Student: The target is a lipoprotein from Gammaproteobacteria, or possibly one domain of it: MIAKWTAALLMGALAWGSCTAQAEEARPPVADKVVAYQGQQGLKVWTLRIGEAAAGEALLQVEGLDHDWDRLIHKVKVEKSARDSRYSTELNGSKYVILIVRDGWGELYLPGEQQTRQVAYSESLSSAGEPQAFLTDYLEQK

The starting antibody Fv is: VH: QVQLLESGAVLARPGTSVKISCKASGFSLTDHNIHWVKQRPGQGLEWIGGNILDKGEMMYDPKFQGRVTITADTSTSTVFMELSSLRSEDTAVYYCARLLGSDLDYWGQGTLVTVSS VL: DIQMTQSPSSLSASVGDRVTITCKASQDIRNKLSWYQQKPEKAPKSLIYYAFALQDGVPSRFSGSGSGTDYTLTISSLQPEDFATYYCLQLDSDGATFGGGTKVEIK

This is the structural model for those sequences.
Amino acid sequence: MIAKWTAALLMGALAWGSCTAQAEEARPPVADKVVAYQGQQGLKVWTLRIGEAAAGEALLQVEGLDHDWDRLIHKVKVEKSARDSRYSTELNGSKYVILIVRDGWGELYLPGEQQTRQVAYSESLSSAGEPQAFLTDYLEQK
Amino acid sequence: QVQLLESGAVLARPGTSVKISCKASGFSLTDHNIHWVKQRPGQGLEWIGGNILDKGEMMYDPKFQGRVTITADTSTSTVFMELSSLRSEDTAVYYCARLLGSDLDYWGQGTLVTVSS
Amino acid sequence: DIQMTQSPSSLSASVGDRVTITCKASQDIRNKLSWYQQKPEKAPKSLIYYAFALQDGVPSRFSGSGSGTDYTLTISSLQPEDFATYYCLQLDSDGATFGGGTKVEIK
Repeated sequence: MIAKWTAALLMGALAWGSCTAQAEEARPPVADKVVAYQGQQGLKVWTLRIGEAAAGEALLQVEGLDHDWDRLIHKVKVEKSARDSRYSTELNGSKYVILIVRDGWGELYLPGEQQTRQVAYSESLSSAGEPQAFLTDYLEQK
Repeated sequence: QVQLLESGAVLARPGTSVKISCKASGFSLTDHNIHWVKQRPGQGLEWIGGNILDKGEMMYDPKFQGRVTITADTSTSTVFMELSSLRSEDTAVYYCARLLGSDLDYWGQGTLVTVSS
Repeated sequence: DIQMTQSPSSLSASVGDRVTITCKASQDIRNKLSWYQQKPEKAPKSLIYYAFALQDGVPSRFSGSGSGTDYTLTISSLQPEDFATYYCLQLDSDGATFGGGTKVEIK
């Protein structure tokens, strides 16, 4: 019987304490496709845009590292310009740029490493990604 | 599965034209462009042309401009390369290949064109 | 128009050798360089794109490096199936240019 509960805007929306019963509304929308990059020695970077486009938000996960960030999913801000796209998070209260991509090629910046790691768009990794599963993994991580 | 299937070998006389086809499957020609590459017997690879950007224009190596025309029929997922005013140095294998970014990631099997008097 | 100078034009090597092939561009090509392997009477096969990234199914003994105008393909331990001709390609919005090729032969 219900039809159009999605018409209720989120403004003033959560007067009821049972918002957890509407997990669908707590999940931001996701892009149709994961955008993934490969580096050397098994390095992979997974990204997925989430939420409203104006928010400029994404999930980012690095995989294949001997580093504290291995497999950790970050919520990042995405800043696009004519030259590149920059993915940043907060580290110790300050903005930290994790990834800079231009023309499908990019540089990964890991805390504690002086050298960047090169990454390149991979169509096969991107096609293997599952947007809803990636979001679920993030939500269950906290 | 991405595949590029080229038309069969051609025997041609000098001064005539040849039109080679490249049928794409596993992807859409609206998402990826096809480029053409020439290889003479015992020689290296030479880029002929293709659409490199979303400009709607074909680009050709100057060595082939004026004699080569690349066209596409998206309804049949087929790209064509026509080479006119054939001469003996046009004897070669002609490959079609799919562009992804700056890479030719999938290649057809090649079409041998033989030009003899 | 970008020129690509590939060297050497040929080399002889034994199984297990480290092999290095270079391509030099006449101007900065911003890592828009790919490497191909071609065996006799076969179509070329993509090995490496964006100067360093391995194509799917390519063994890890192949690696690419370089930036700017100077790029290198390395085979860390040559295998019998690696005897072939190798080509680099620069491709961007202004056109494309193959290197002259490097034939890797068994010693």

How does it sit?

Tutor: Every structure and binding verdict here is a prediction from a modelled interface, not a measurement. Numbering runs sequentially along each chain; antibody residues carry VH or VL, and unlabelled ones are the target's.

CDR-L2 lies across the target's strands, around Gln38, Trp105 and Ala120. VL Arg30 and VL Lys32 form salt bridges with Asp103 in a loop. On a nearby helix, VH Arg98 pairs with Glu123, and VL Asp56 hydrogen-bonds to Ser124.

Student: VH Gly101, in CDR-H3, has no steady contact, and VL Leu54, in CDR-L2, hydrogen-bonds to Gln38 through its backbone. Should VH Gly101Leu with VL Leu54Gln go into affinity maturation?

Tutor: Yes; the pair is predicted to boost binding and becomes the reference. VH Leu101 packs against Tyr121, while VL Gln54 keeps the backbone bond. The added hydrophobic contact may help, though either mutation could be responsible.

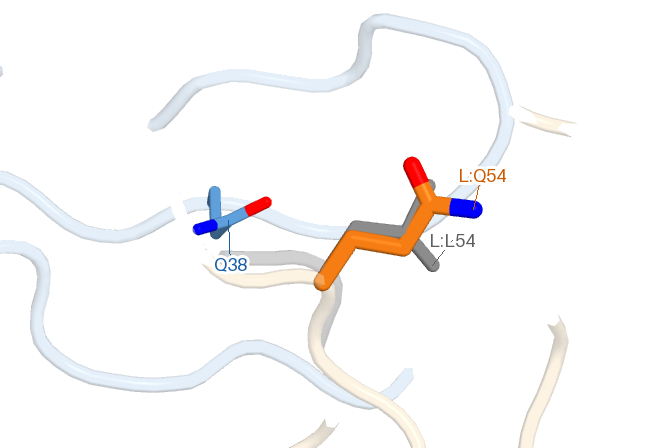
VL Leu54Gln beside Gln38, with the old side chain gray, the new one orange and target residues blue. Only one of the repeated predictions is pictured each time, with dashes for its possible hydrogen bonds; the text counts only contacts that most of the models share.

Student: VH Leu100 rests against Glu123. VL Tyr50 touches Gly104, Trp105 and Ala120 and hydrogen-bonds to Asp103's backbone. How does VH Leu100Ile with VL Tyr50His compare with the reference?

Tutor: It falls far short in predicted affinity, with no reliable placement on the target. Polar histidine may suit that patch poorly, or isoleucine's branching may disturb CDR-H3.

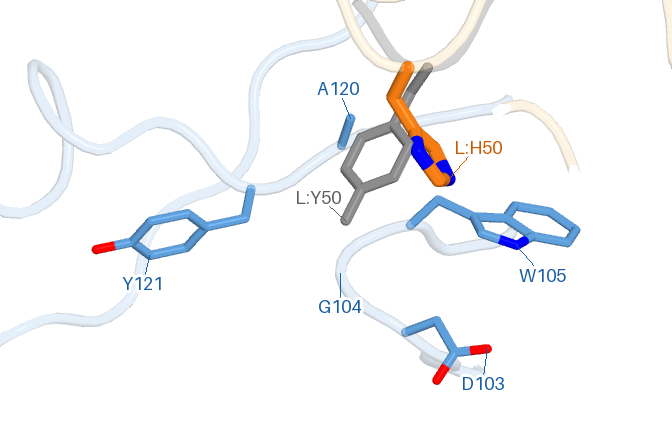
VL Tyr50His near Asp103, Gly104, Trp105 and Ala120.

Student: Suppose that same tyrosine changes alone, as VL Tyr50Met. What happens?

Tutor: Binding is expected to improve, so this becomes the reference. Methionine gives up the hydrogen bond and Gly104 but keeps Trp105 and Ala120. Nonpolar fit seems to matter more here than the hydroxyl.

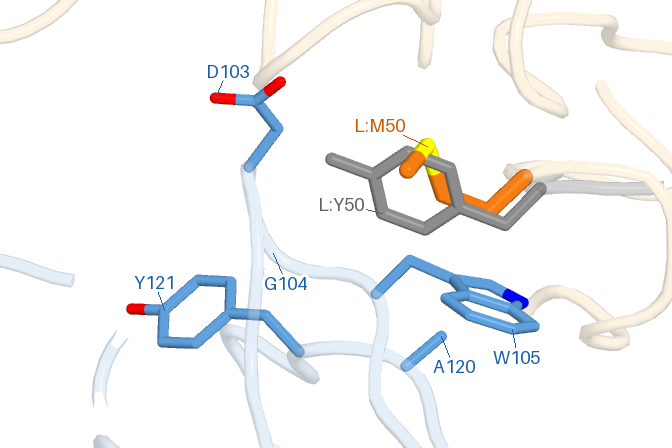
VL Tyr50Met near Asp103, Gly104, Trp105 and Ala120.

Student: VH His32, in CDR-H1, now hydrogen-bonds to Glu123, and VL Gln54 has its backbone bond to Gln38. Should we adopt VH His32Met with VL Gln54Leu?

Tutor: No; predicted binding weakens. VH Met32 finds no lasting contact, although the backbone bond survives and VL Asn31 gains a hydrogen bond to Gln118. Depriving Glu123 of a polar partner is a plausible cause, but the reversion may contribute.

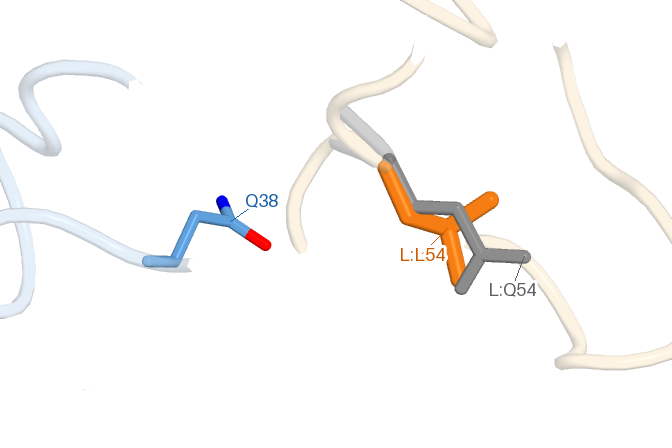
VL Gln54Leu beside Gln38.

Student: VL Asn31, in CDR-L1, leans on Trp105. How does VL Asn31His compare?

Tutor: It outperforms the reference in predicted affinity and replaces it. The partner is still Trp105, so the contacts alone don't explain the gain. Perhaps a ring meets the indole better than an amide does.

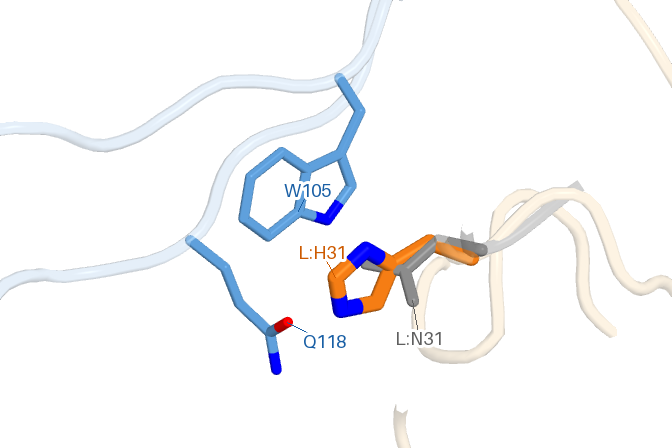
VL Asn31His near Trp105 and Gln118.

Student: VL Phe52 spans Gly39, Gln40, Trp105, Gln118, Val119 and Ala120, while VL Ala53 touches Gln38. Suppose we introduce VL Phe52Ala and VL Ala53Val?

Tutor: Binding is expected to weaken sharply, and the complex has no dependable arrangement. A methyl group can hardly replace a ring bridging several strands, and valine may crowd Gln38. Either could be the cause.

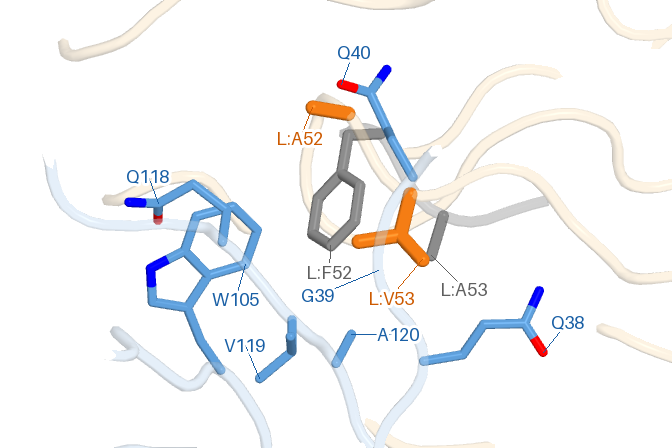
VL Phe52Ala and VL Ala53Val near Gln38, Trp105, Val119 and Ala120.

Student: VL Met50 sits against Trp105 and Ala120. Should VL Met50Arg go forward?

Tutor: No; it seriously undermines predicted binding. The antibody docks differently, with arginine touching Trp105 but not Ala120. A charged group probably fits this nonpolar spot badly, even with Asp103 nearby.

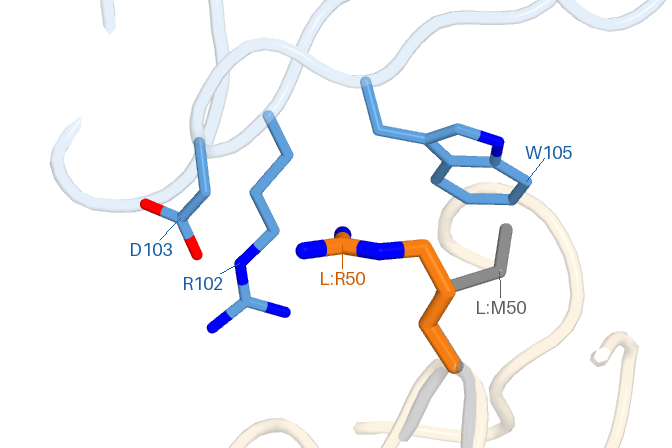
VL Met50Arg near Arg102, Asp103 and Trp105, with the old binder overlaid on the new pose.

Student: Returning to the ring across the strands, how does VL Phe52Gln compare?

Tutor: Its computed affinity is far below the reference's, and its position on the target is uncertain. A flexible, polar amide probably cannot replace that flat hydrophobic surface.

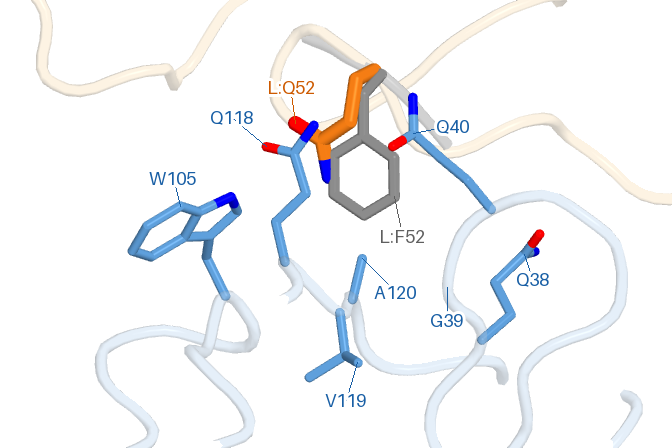
VL Phe52Gln near Trp105, Val119 and Ala120, overlaid on the earlier pose.

Student: VH Leu101 contacts Gly104 and Tyr121. VL Arg30 pairs with Asp103 but lies near the positive Arg102. What would VH Leu101Ile with VL Arg30Ser do?

Tutor: Predicted binding changes little, so the reference stays. Isoleucine keeps only Tyr121, serine has no stable contact, and VH Leu100 leaves Glu123. Relief of repulsion may offset the lost salt bridge, and VL Lys32 is still available to Asp103.

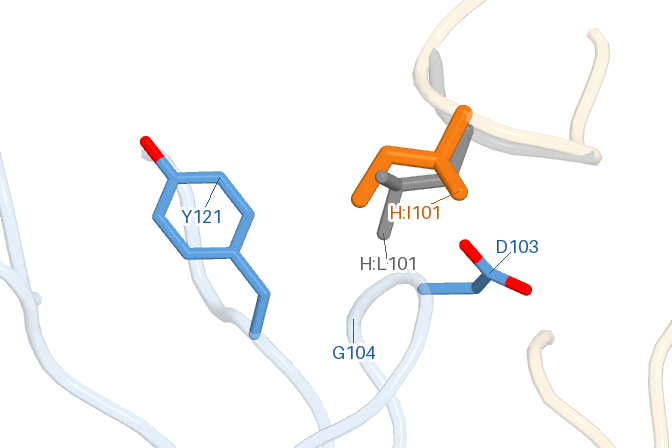
VH Leu101Ile near Asp103, Gly104 and Tyr121.

Student: Framework residue VL Tyr49 packs against Ala120 and Tyr121, hydrogen-bonding to Gln38 and Tyr121's backbone. VL Gln54 also bonds to Gln38. Should we take VL Tyr49Thr with VL Gln54Tyr?

Tutor: No; modelled binding drops steeply. Threonine loses those contacts, presumably being too short. VL Tyr54 keeps the backbone bond and packs against Gln38, but VL Ala53 loses Gln38 and VH His32 its bond to Glu123. Either mutation may contribute.

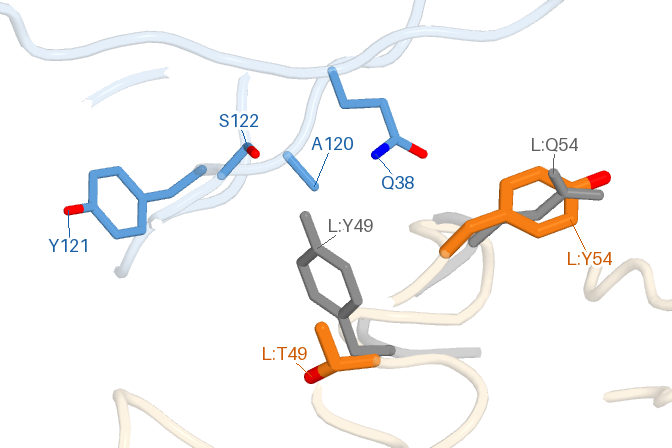
VL Tyr49Thr and VL Gln54Tyr near Gln38, Ala120 and Tyr121.

Student: VL His31 rests on Trp105. How does VL His31Asn compare when combined with VL Gln54Tyr at the Gln38 contact?

Tutor: It falls well short, with much weaker predicted binding. Asparagine only grazes Trp105 and Gln118, and VL Phe52 loses Trp105, though the backbone bond to Gln38 persists. The reversion undoes an earlier gain. VL Tyr54 is also suspect, since both variants carrying it fare badly, but it is never isolated.

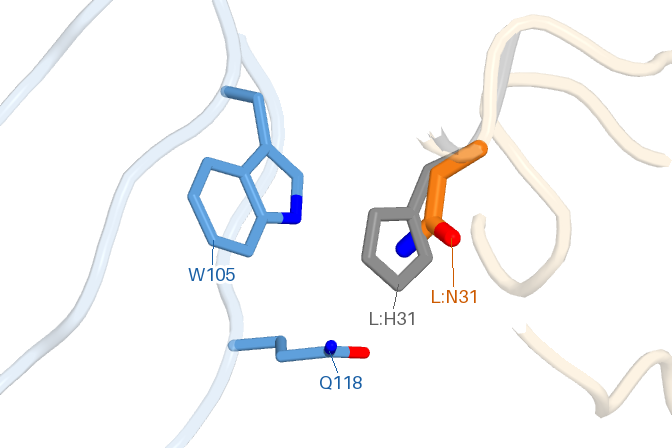
VL His31Asn near Trp105 and Gln118, with the old binder overlaid on the new pose.

Student: Suppose VL Phe52Arg replaces the ring lying on Trp105 and the neighbouring strands?

Tutor: Binding is expected to be much weaker, and no convincing complex emerges. Arginine has a flat end, but burying its charge here is probably costly.

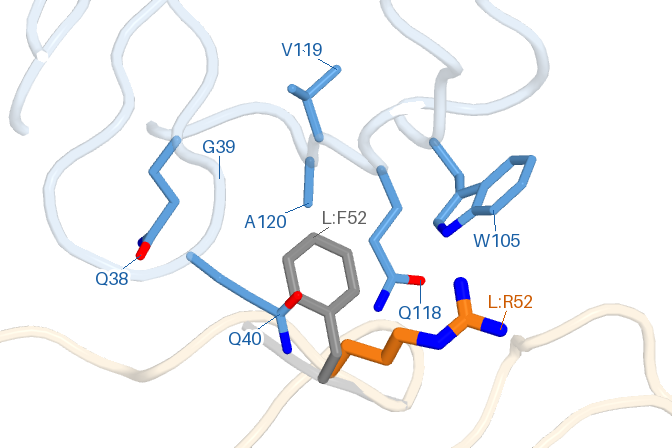
VL Phe52Arg near Trp105, Val119 and Ala120, overlaid on the earlier pose.

Student: VL Ala53 tucks against Gln38. Should VL Ala53His go in?

Tutor: No; predicted binding suffers greatly, and the docking becomes uncertain. There may be room only for a small side chain, which would also fit the valine variant.

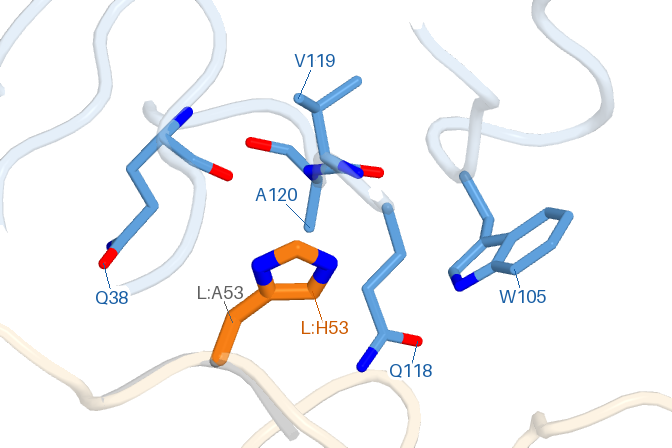
VL Ala53His near Gln38, overlaid on the earlier pose.

Student: VH His32 hydrogen-bonds to Glu123, and VL Met50 touches Trp105 and Ala120. How does VH His32Lys with VL Met50Leu compare?

Tutor: It beats the reference in predicted affinity and takes its place. Lysine forms a salt bridge with Glu123, and the like-charged VH Asp105 no longer sits close to that glutamate. Leucine keeps both contacts and adds Gly104. Charge pairing and snugger packing may both help; their shares are unknown.

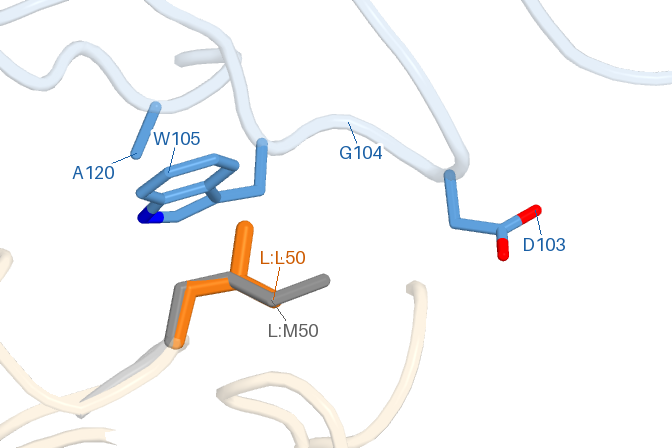
VL Met50Leu near Gly104, Trp105 and Ala120.

Student: Suppose VL Phe52Tyr adds a hydroxyl to the ring spanning the strands?

Tutor: Binding is predicted to weaken greatly. Tyrosine still touches Trp105, Gln118 and Val119 and hydrogen-bonds to the backbones of Val119 and Ala120. However, it loses packing with Gly39, Gln40 and Ala120, and VL Ala53 loses Gln38. The hydroxyl seems to displace the ring, costing more than the new bonds repay.

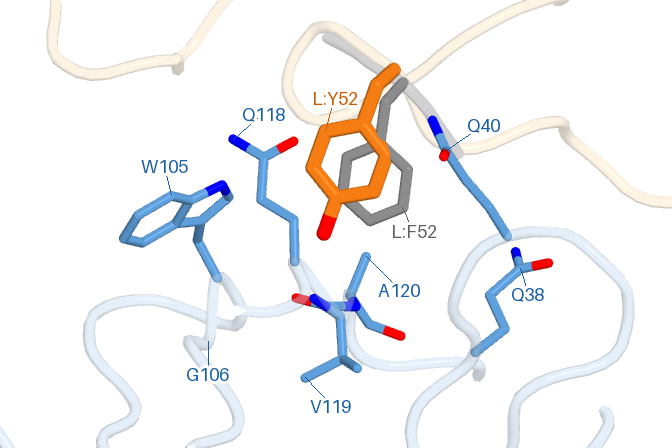
VL Phe52Tyr near Gln40, Trp105, Val119 and Ala120.

Student: Which design is best overall?

Tutor: The one carrying VH His32Lys, VH Gly101Leu, VL Asn31His, VL Tyr50Leu and VL Leu54Gln. Its interface is confidently modelled, and its predicted binding far exceeds the starting design's.

Its sequence is: VH: QVQLLESGAVLARPGTSVKISCKASGFSLTDKNIHWVKQRPGQGLEWIGGNILDKGEMMYDPKFQGRVTITADTSTSTVFMELSSLRSEDTAVYYCARLLLSDLDYWGQGTLVTVSS VL: DIQMTQSPSSLSASVGDRVTITCKASQDIRHKLSWYQQKPEKAPKSLIYLAFAQQDGVPSRFSGSGSGTDYTLTISSLQPEDFATYYCLQLDSDGATFGGGTKVEIK

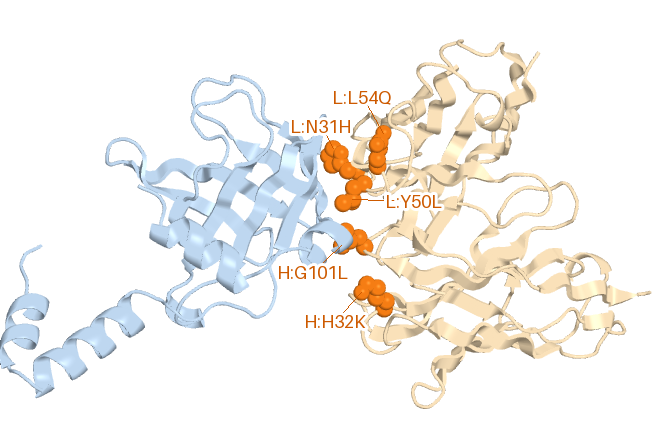
The final complex, with the target pale blue, the binder pale orange and side chains differing from the start as orange spheres.

Student: What does this target want from a binder?

Tutor: The predictions favor close, largely nonpolar packing around Trp105 and Ala120: phenylalanine at VL 52, leucine or methionine at VL 50, histidine at VL 31 and a small alanine at VL 53 against Gln38. With less certainty, because the mutations come in pairs, they favor tyrosine at VL 49, glutamine at VL 54 and leucine or isoleucine at VH 101 against Tyr121.

Positive charges suit the acidic edges, with VH Lys32 at Glu123 and VL Lys32 at Asp103, while VL Arg30 appears dispensable. Avoid arginine in the central patch, bulk at VL 53 and probably VL 54, and replacing VL Phe52, even with tyrosine.